# Design review: a minibinder for antibiotic biosynthesis monooxygenase

A phenylalanine on a helix marks this site on antibiotic biosynthesis monooxygenase from Actinomycetota. Around its ring lie alanines, two threonines and several charged side chains.

Target sequence: MPTLRIEHPITDYQTWRGAFDSFAPAREKAGVQQHRILLPVDDQQYVTVDLDFATIEAAQRFRAFLETTVWSDPDRAPALAGTPRTRILTPPDSDR

Starting binder, 94 residues: SGEEEKELVELADMLGSDVGPILKQAVKHVAKGDEEKVEKLIDSFEMFVEADDEEEKKEIKRDVKKLLKKAEKMSSKMAKELRKIFRLFLKMLD

This is the structural model for those sequences.
Amino acid sequence: MPTLRIEHPITDYQTWRGAFDSFAPAREKAGVQQHRILLPVDDQQYVTVDLDFATIEAAQRFRAFLETTVWSDPDRAPALAGTPRTRILTPPDSDR
Amino acid sequence: SGEEEKELVELADMLGSDVGPILKQAVKHVAKGDEEKVEKLIDSFEMFVEADDEEEKKEIKRDVKKLLKKAEKMSSKMAKELRKIFRLFLKMLD
Repeated sequence: MPTLRIEHPITDYQTWRGAFDSFAPAREKAGVQQHRILLPVDDQQYVTVDLDFATIEAAQRFRAFLETTVWSDPDRAPALAGTPRTRILTPPDSDR
Repeated sequence: SGEEEKELVELADMLGSDVGPILKQAVKHVAKGDEEKVEKLIDSFEMFVEADDEEEKKEIKRDVKKLLKKAEKMSSKMAKELRKIFRLFLKMLD
């Protein structure tokens, strides 16, 4: 199951979480099956988010939406405090 | 132009469909000439349209037509490019 891993600085978690929650319908339409939110132990002004998808293509398309529509718009990303870093991850080959 | 961009952004901010934010950013990315972001934005529009039901698609179609009509009254290079993009969006909804 592919995962879109996102991490970036934030102004504060409460503001970030409000915006994140407001995108629940968009995540559902994009096919996000589950999410995990974690903060670094040593930096509470930084967020990591894992979003799980059925396909790599779905993860790529949602990343494009975030890059072009959410993170580029201060009204929709009010807590964004630095450039997001992303990776699309898959489980290792189990046949090894 | 800057005035044409402002008018289109203001109209996009008033749109009620779930792609309203995408339509707003289409205007801004085209105005900046950011071709990479425009191509990625088109992909994200397609993602939402594929997931939307017929009623949502009708609302989207109304929103895109409003922006296309406004852009048709404009003469800039930005407006010419936006008309192409909005016509592409309408074809995706057919």

Every structure and binding outcome here comes from prediction, with nothing measured. Each step edits the baseline, meaning the best binder so far. Residues belong to the binder unless identified as the target's.

1. S44F replaces a helix 3 serine that rests against target F65. The predicted outcome is a large loss of binding. No reliable complex emerges, perhaps because the ring cannot be accommodated with its neighbours as they stand. The edit is dropped.

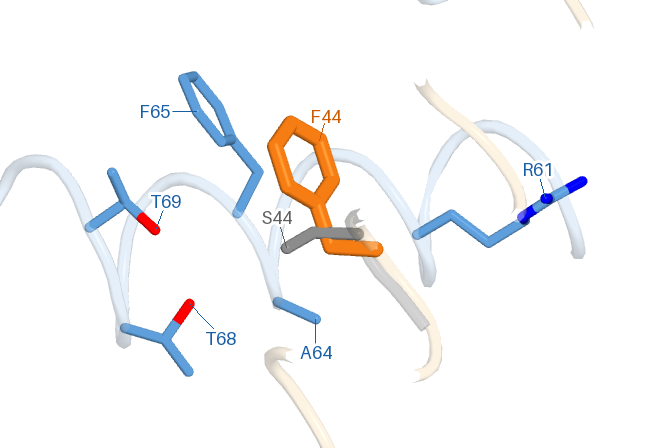
S44F overlaid on the earlier pose near target R61, A64 and F65, with the old side chain gray, the new one orange and target residues blue. Each close-up shows one of several predicted models, with close polar atoms joined by dashes; some don't hold up in repeat predictions, and the text doesn't count them.

2. D13N removes a charge from helix 1, at a position with no lasting target contact. Relative to the baseline, it makes a roughly equivalent binder in the model. The asparagine also stays clear of the target, which probably explains the indifference. D13 stays.

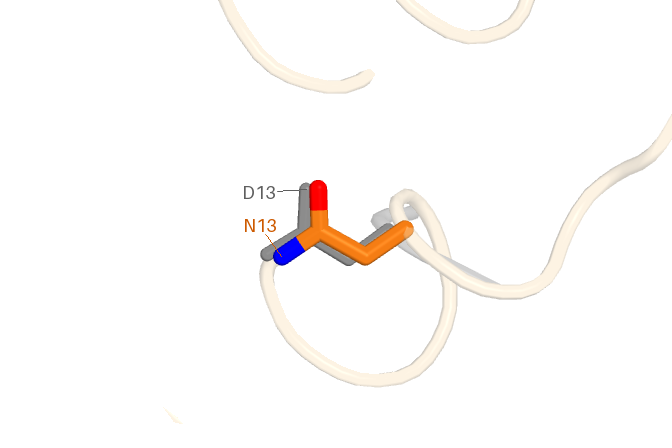
D13N, with no target residue near enough to draw.

3. I22D and F48Y alter two residues touching target F65. I22 also meets target T69, and F48 meets target A26 and K29. The pair seems to diminish predicted affinity sharply and is discarded. The binder's placement becomes uncertain; burying a carboxylate or a hydroxyl in this nonpolar patch is plausibly costly.

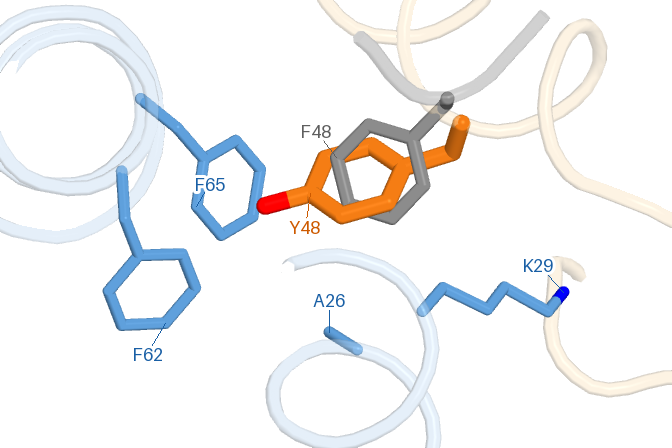
F48Y beside target A26, K29, F62 and F65.

4. P21Y replaces the helix 2 proline lying against target R76. Owing to this edit, the modelled complex weakens greatly. No dependable arrangement is found, suggesting that the position needs proline's compact shape or its backbone constraint. P21 stays.

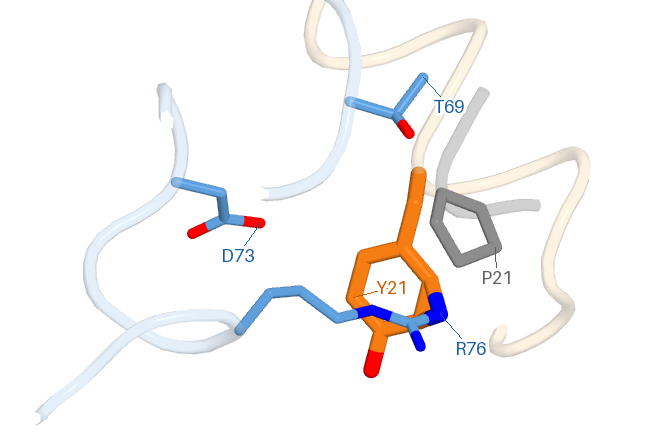
P21Y near target T69, D73 and R76.

5. D18S and A51L change two partners of target K29: a loop aspartate that forms a salt bridge and a helix 3 alanine that packs against it. Against the baseline, they are predicted to leave a much poorer binder. Docking is unresolved, and either lost charge pairing or crowding could be responsible. Neither edit is kept.

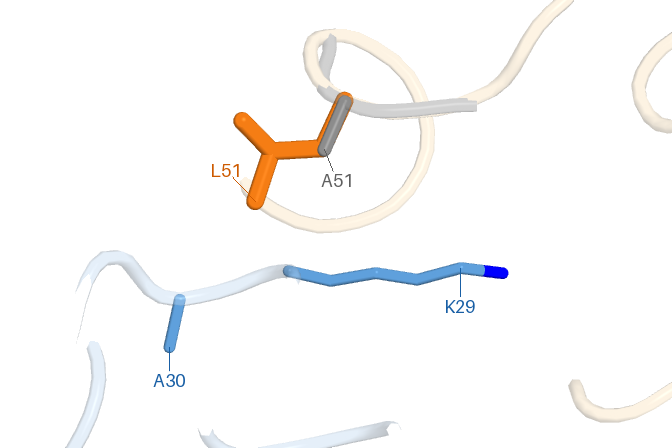
A51L overlaid on the earlier pose beside target K29 and A30.

6. D18E, L41F, E50S and A51W come together. D18 and A51 contact target K29, L41 touches target T68, and E50 pairs with target R61. The computed outcome is a large loss of binding, and all are dropped. Without a trustworthy structure, added bulk and disturbed salt bridges remain competing explanations.

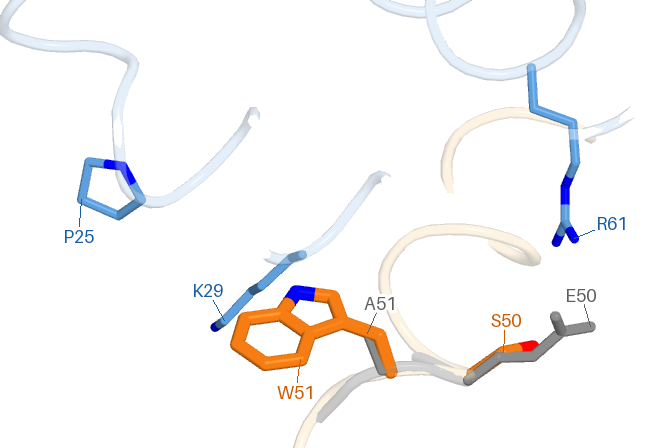
A51W and E50S overlaid on the earlier pose near target P25, K29 and R61.

7. Q25M replaces a helix 2 glutamine that touches target T69 and hydrogen-bonds to target S72. Relative to the baseline, it makes a better predicted binder. Methionine lies along target T69, S72 and D73, where a helix gives way to a loop. Its flexible, nonpolar chain apparently gains more from packing than the hydrogen bond supplies. Q25M enters the baseline.

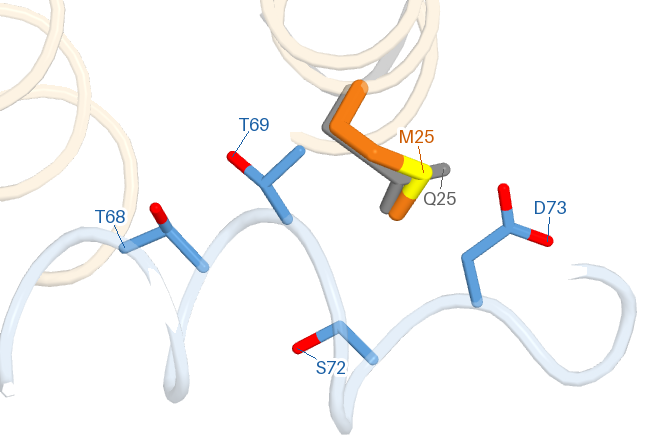
Q25M beside target T68, T69, S72 and D73.

8. M25Q reverses that edit, alongside K37E and L41F, at positions touching target T68, and D52S, at a loop aspartate paired with target K29. The set seems to diminish computed affinity severely and is rejected. No clear binding mode remains. Giving up methionine probably contributes, but the edits cannot be separated.

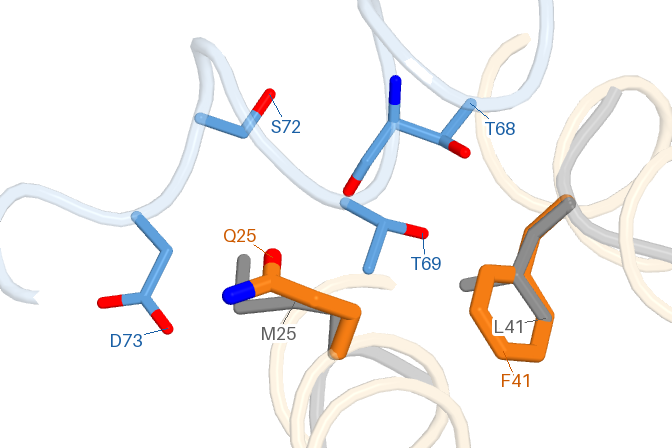
M25Q and L41F overlaid on the earlier pose near target T68, T69, S72 and D73.

9. G2K changes a helix 1 residue with no stable target contact, while D52S removes the aspartate that packs and pairs with target K29. Owing to these edits, the predicted complex strengthens, and both are carried forward. K2 stays off the target, S52 only grazes target K29, and L41 and M47 lose packing on target T68 and F62, respectively. These contacts do not explain the gain.

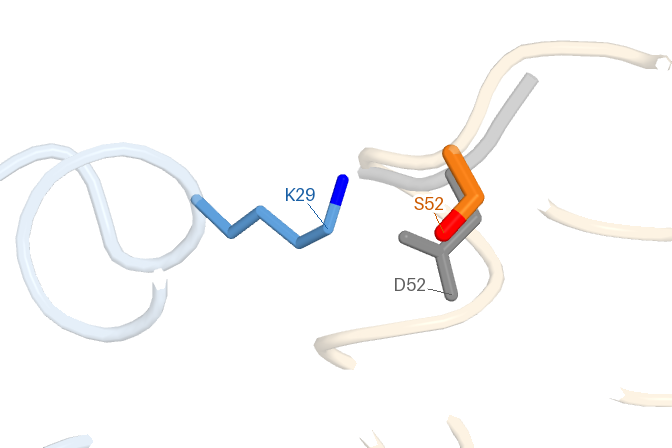
D52S beside target K29.

10. I22V, K40R, E46F and E56G are combined. I22 touches target F65, K40 meets target A64, E67 and T68, E46 skims target R61, and E56 pairs with target K29. The set is predicted to leave a far poorer binder and is dropped. V22 keeps its packing, R40 keeps the salt bridge to target E67, and F46 stays marginal. S44 and M47 gain contacts with target F65, but G56 loses its partner and D43 parts from target R61. Those lost salt bridges may outweigh the gains.

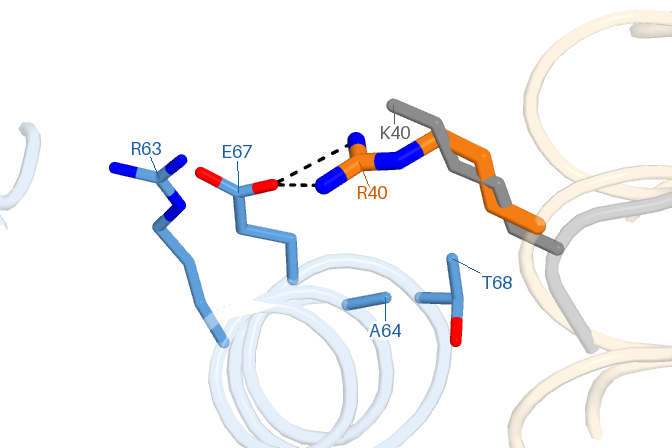
K40R near target R63, A64, E67 and T68.

11. D13N neutralizes an aspartate now close to the like charge of target D75, and L41Q replaces a leucine just brushing target T68 and T69. The predicted outcome is a loss of binding, so neither is kept. Q41 hydrogen-bonds to both threonines, N13 makes no lasting contact, and M47 reaches target F65. However, D18 loses its salt bridge to target K29, possibly a greater cost than the new bonds repay.

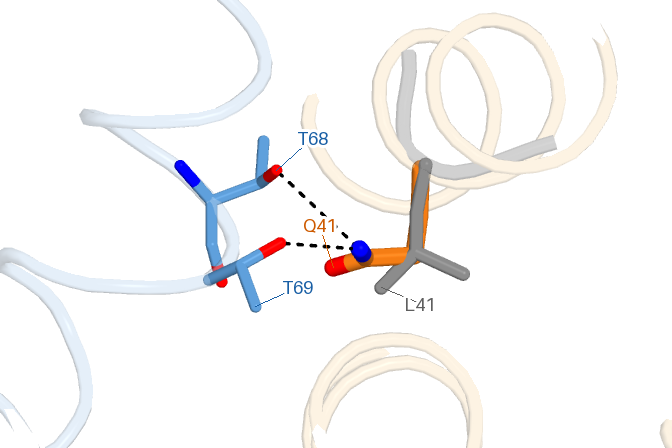
L41Q beside target T68 and T69.

12. H29Y replaces a histidine hydrogen-bonded to the backbone of target T68. K40L replaces a lysine that lies on target A64 and T68 and pairs with target E67. Relative to the baseline, they make a much poorer binder in the model. Y29 keeps the bond and adds packing, but L40 touches only target T68, and M25 slips off target S72 and D73. The lost salt bridge and packing are plausible causes. Both edits are dropped.

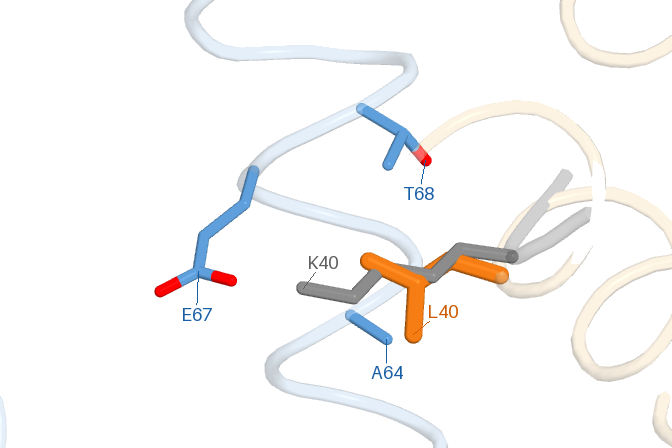
K40L near target A64, E67 and T68.

13. L41H, S44W, E46Y and F48Y all fall on helix 3. S44 and F48 press on target F65, while L41 grazes the target threonines and E46 grazes target R61. The set seems to diminish predicted affinity greatly and is discarded. The binder finds no convincing placement, perhaps because so many large rings overfill the interface.

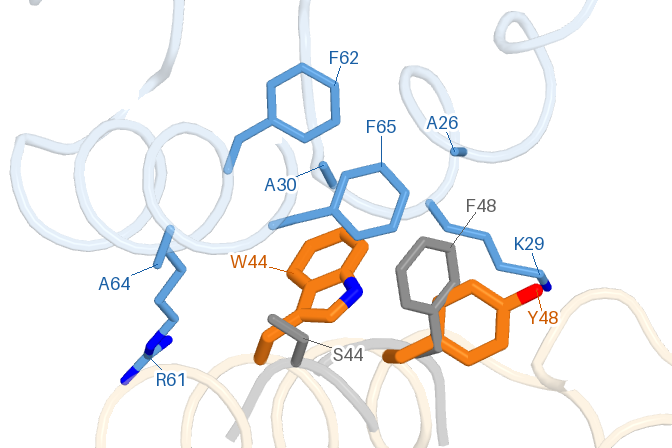
S44W and F48Y among target A26, K29, R61, A64 and F65.

14. D13H, H29Y, L41Q and S44F come together. Beforehand, D13 sits near target D75, H29 bonds to target T68, L41 skims target T68 and T69, and S44 touches target F65. Owing to these edits, the modelled complex strengthens, and all four join the baseline. H13 packs against target D75 and hydrogen-bonds to target R76, replacing a likely repulsion. Y29 bonds to and covers target T68, Q41 bonds to both threonines, and F44 nestles among target R61, A64 and F65. P21 also gains target F23, though K40 loses target A64 and E67, and K24 nears the like charge of target R76. Three of these edits appear in earlier losses, S44F by itself, so their value seems to depend on their company. No single edit can take the credit.

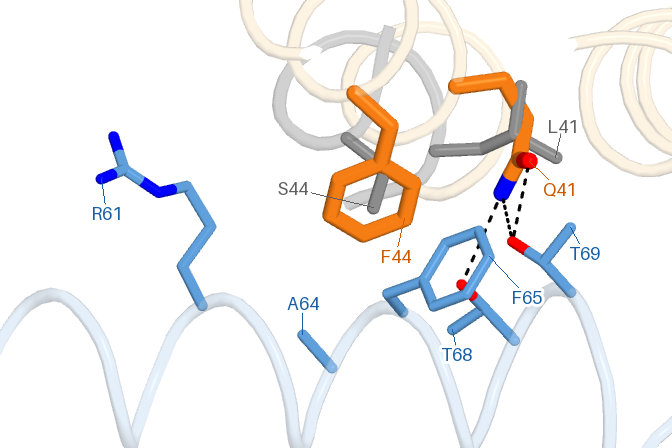
S44F and L41Q beside target R61, A64, F65, T68 and T69.

15. A26L enlarges a helix 2 alanine that has no persistent target contact. Against the baseline, it is predicted to leave binding essentially unchanged. Leucine does not engage the target either, which likely explains the result. It is not adopted.

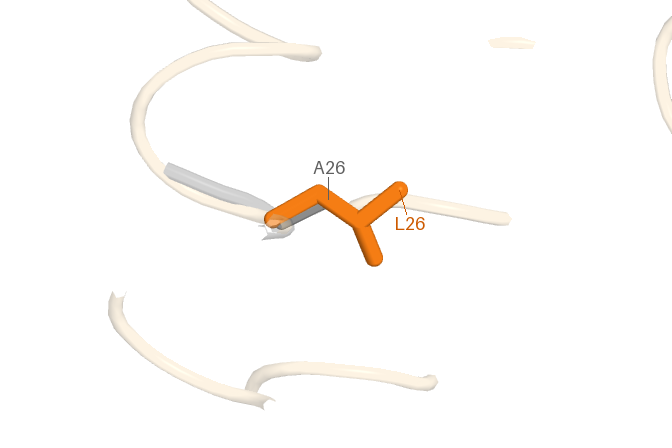
A26L, with no target residue close enough to show.

16. K37V, F44L, M47I and A51Y rework helix 3. K37 touches target T68, F44 lies on target R61, A64 and F65, M47 meets target A30 and R61, and A51 meets target K29. The computed outcome is a large loss of binding, and the set is rejected. No credible complex forms. Losing the ring, crowding position 51 or putting beta-branched residues in a helix could each contribute.

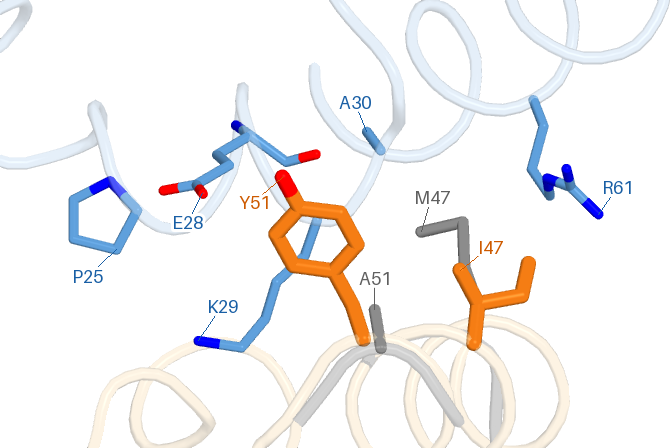
A51Y and M47I overlaid on the earlier pose near target K29, A30 and R61.

17. Y29E removes the tyrosine bonded to target T68, and E56Q neutralizes a helix 4 partner of target K29. Relative to the baseline, they make a poorer predicted binder. E29 disengages and Q56 hardly reaches the lysine, although S52 now bonds to it. H13, K37 and Q41 also lose contacts, suggesting a wider loosening. Neither edit is kept.

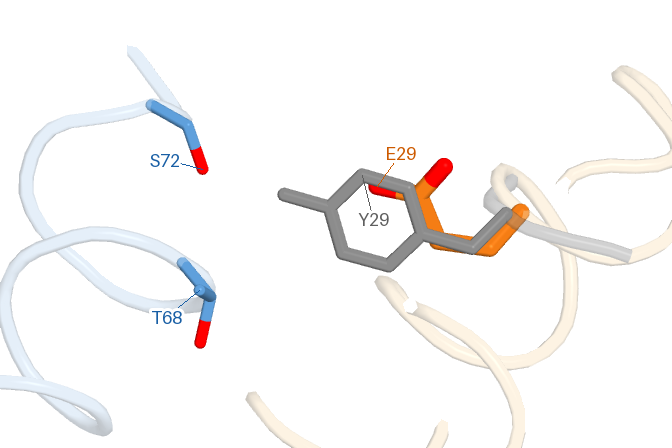
Y29E near target T68 and S72.

18. I22L moves the branch point of a side chain resting on target F65. It seems to leave predicted affinity intact. Leucine leaves the ring and only brushes target T69, while S52 gains a hydrogen bond to target K29 that may compensate. The baseline keeps I22.

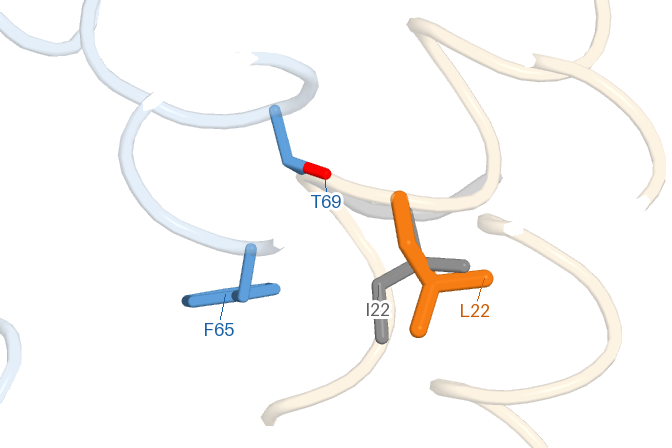
I22L beside target F65 and T69.

The best design is the baseline from step 14, carrying G2K, D13H, Q25M, H29Y, L41Q, S44F and D52S. It is predicted to bind far better than the start, with a confidently modelled interface.

Final sequence: SKEEEKELVELAHMLGSDVGPILKMAVKYVAKGDEEKVEKQIDFFEMFVEASDEEEKKEIKRDVKKLLKKAEKMSSKMAKELRKIFRLFLKMLD

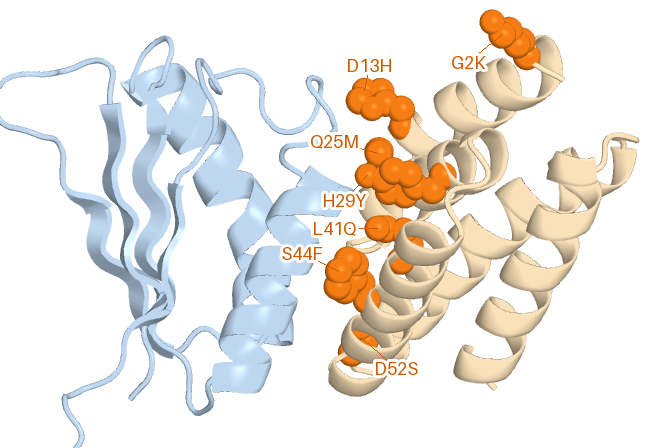
The final complex, with the target pale blue, the binder pale orange and side chains that differ from the start as orange spheres.

The predictions favor nonpolar cover for target F65, supplied by F48, an aliphatic residue at 22 and F44, the last only alongside H13, Y29 and Q41. In that combination, tyrosine and glutamine offer hydrogen bonds to the target threonines, and histidine meets target D75 and R76. Methionine at 25, against target T69 and D73, is the only gain isolated by a single edit. Around the edge, the favored design keeps a compact P21 against target F23 and R76, a basic K24 facing target D73 and D75, and acidic D18 and E56 facing target K29. The further acid at 52 appears dispensable.

The predictions argue against tyrosine at 21 and against adding F44 alone. With less certainty, since these edits come in groups, they also disfavor bulk at 51, aspartate at 22, glutamate at 29, phenylalanine at 41, tyrosine at 48 and removal of the acid at 18 or 56.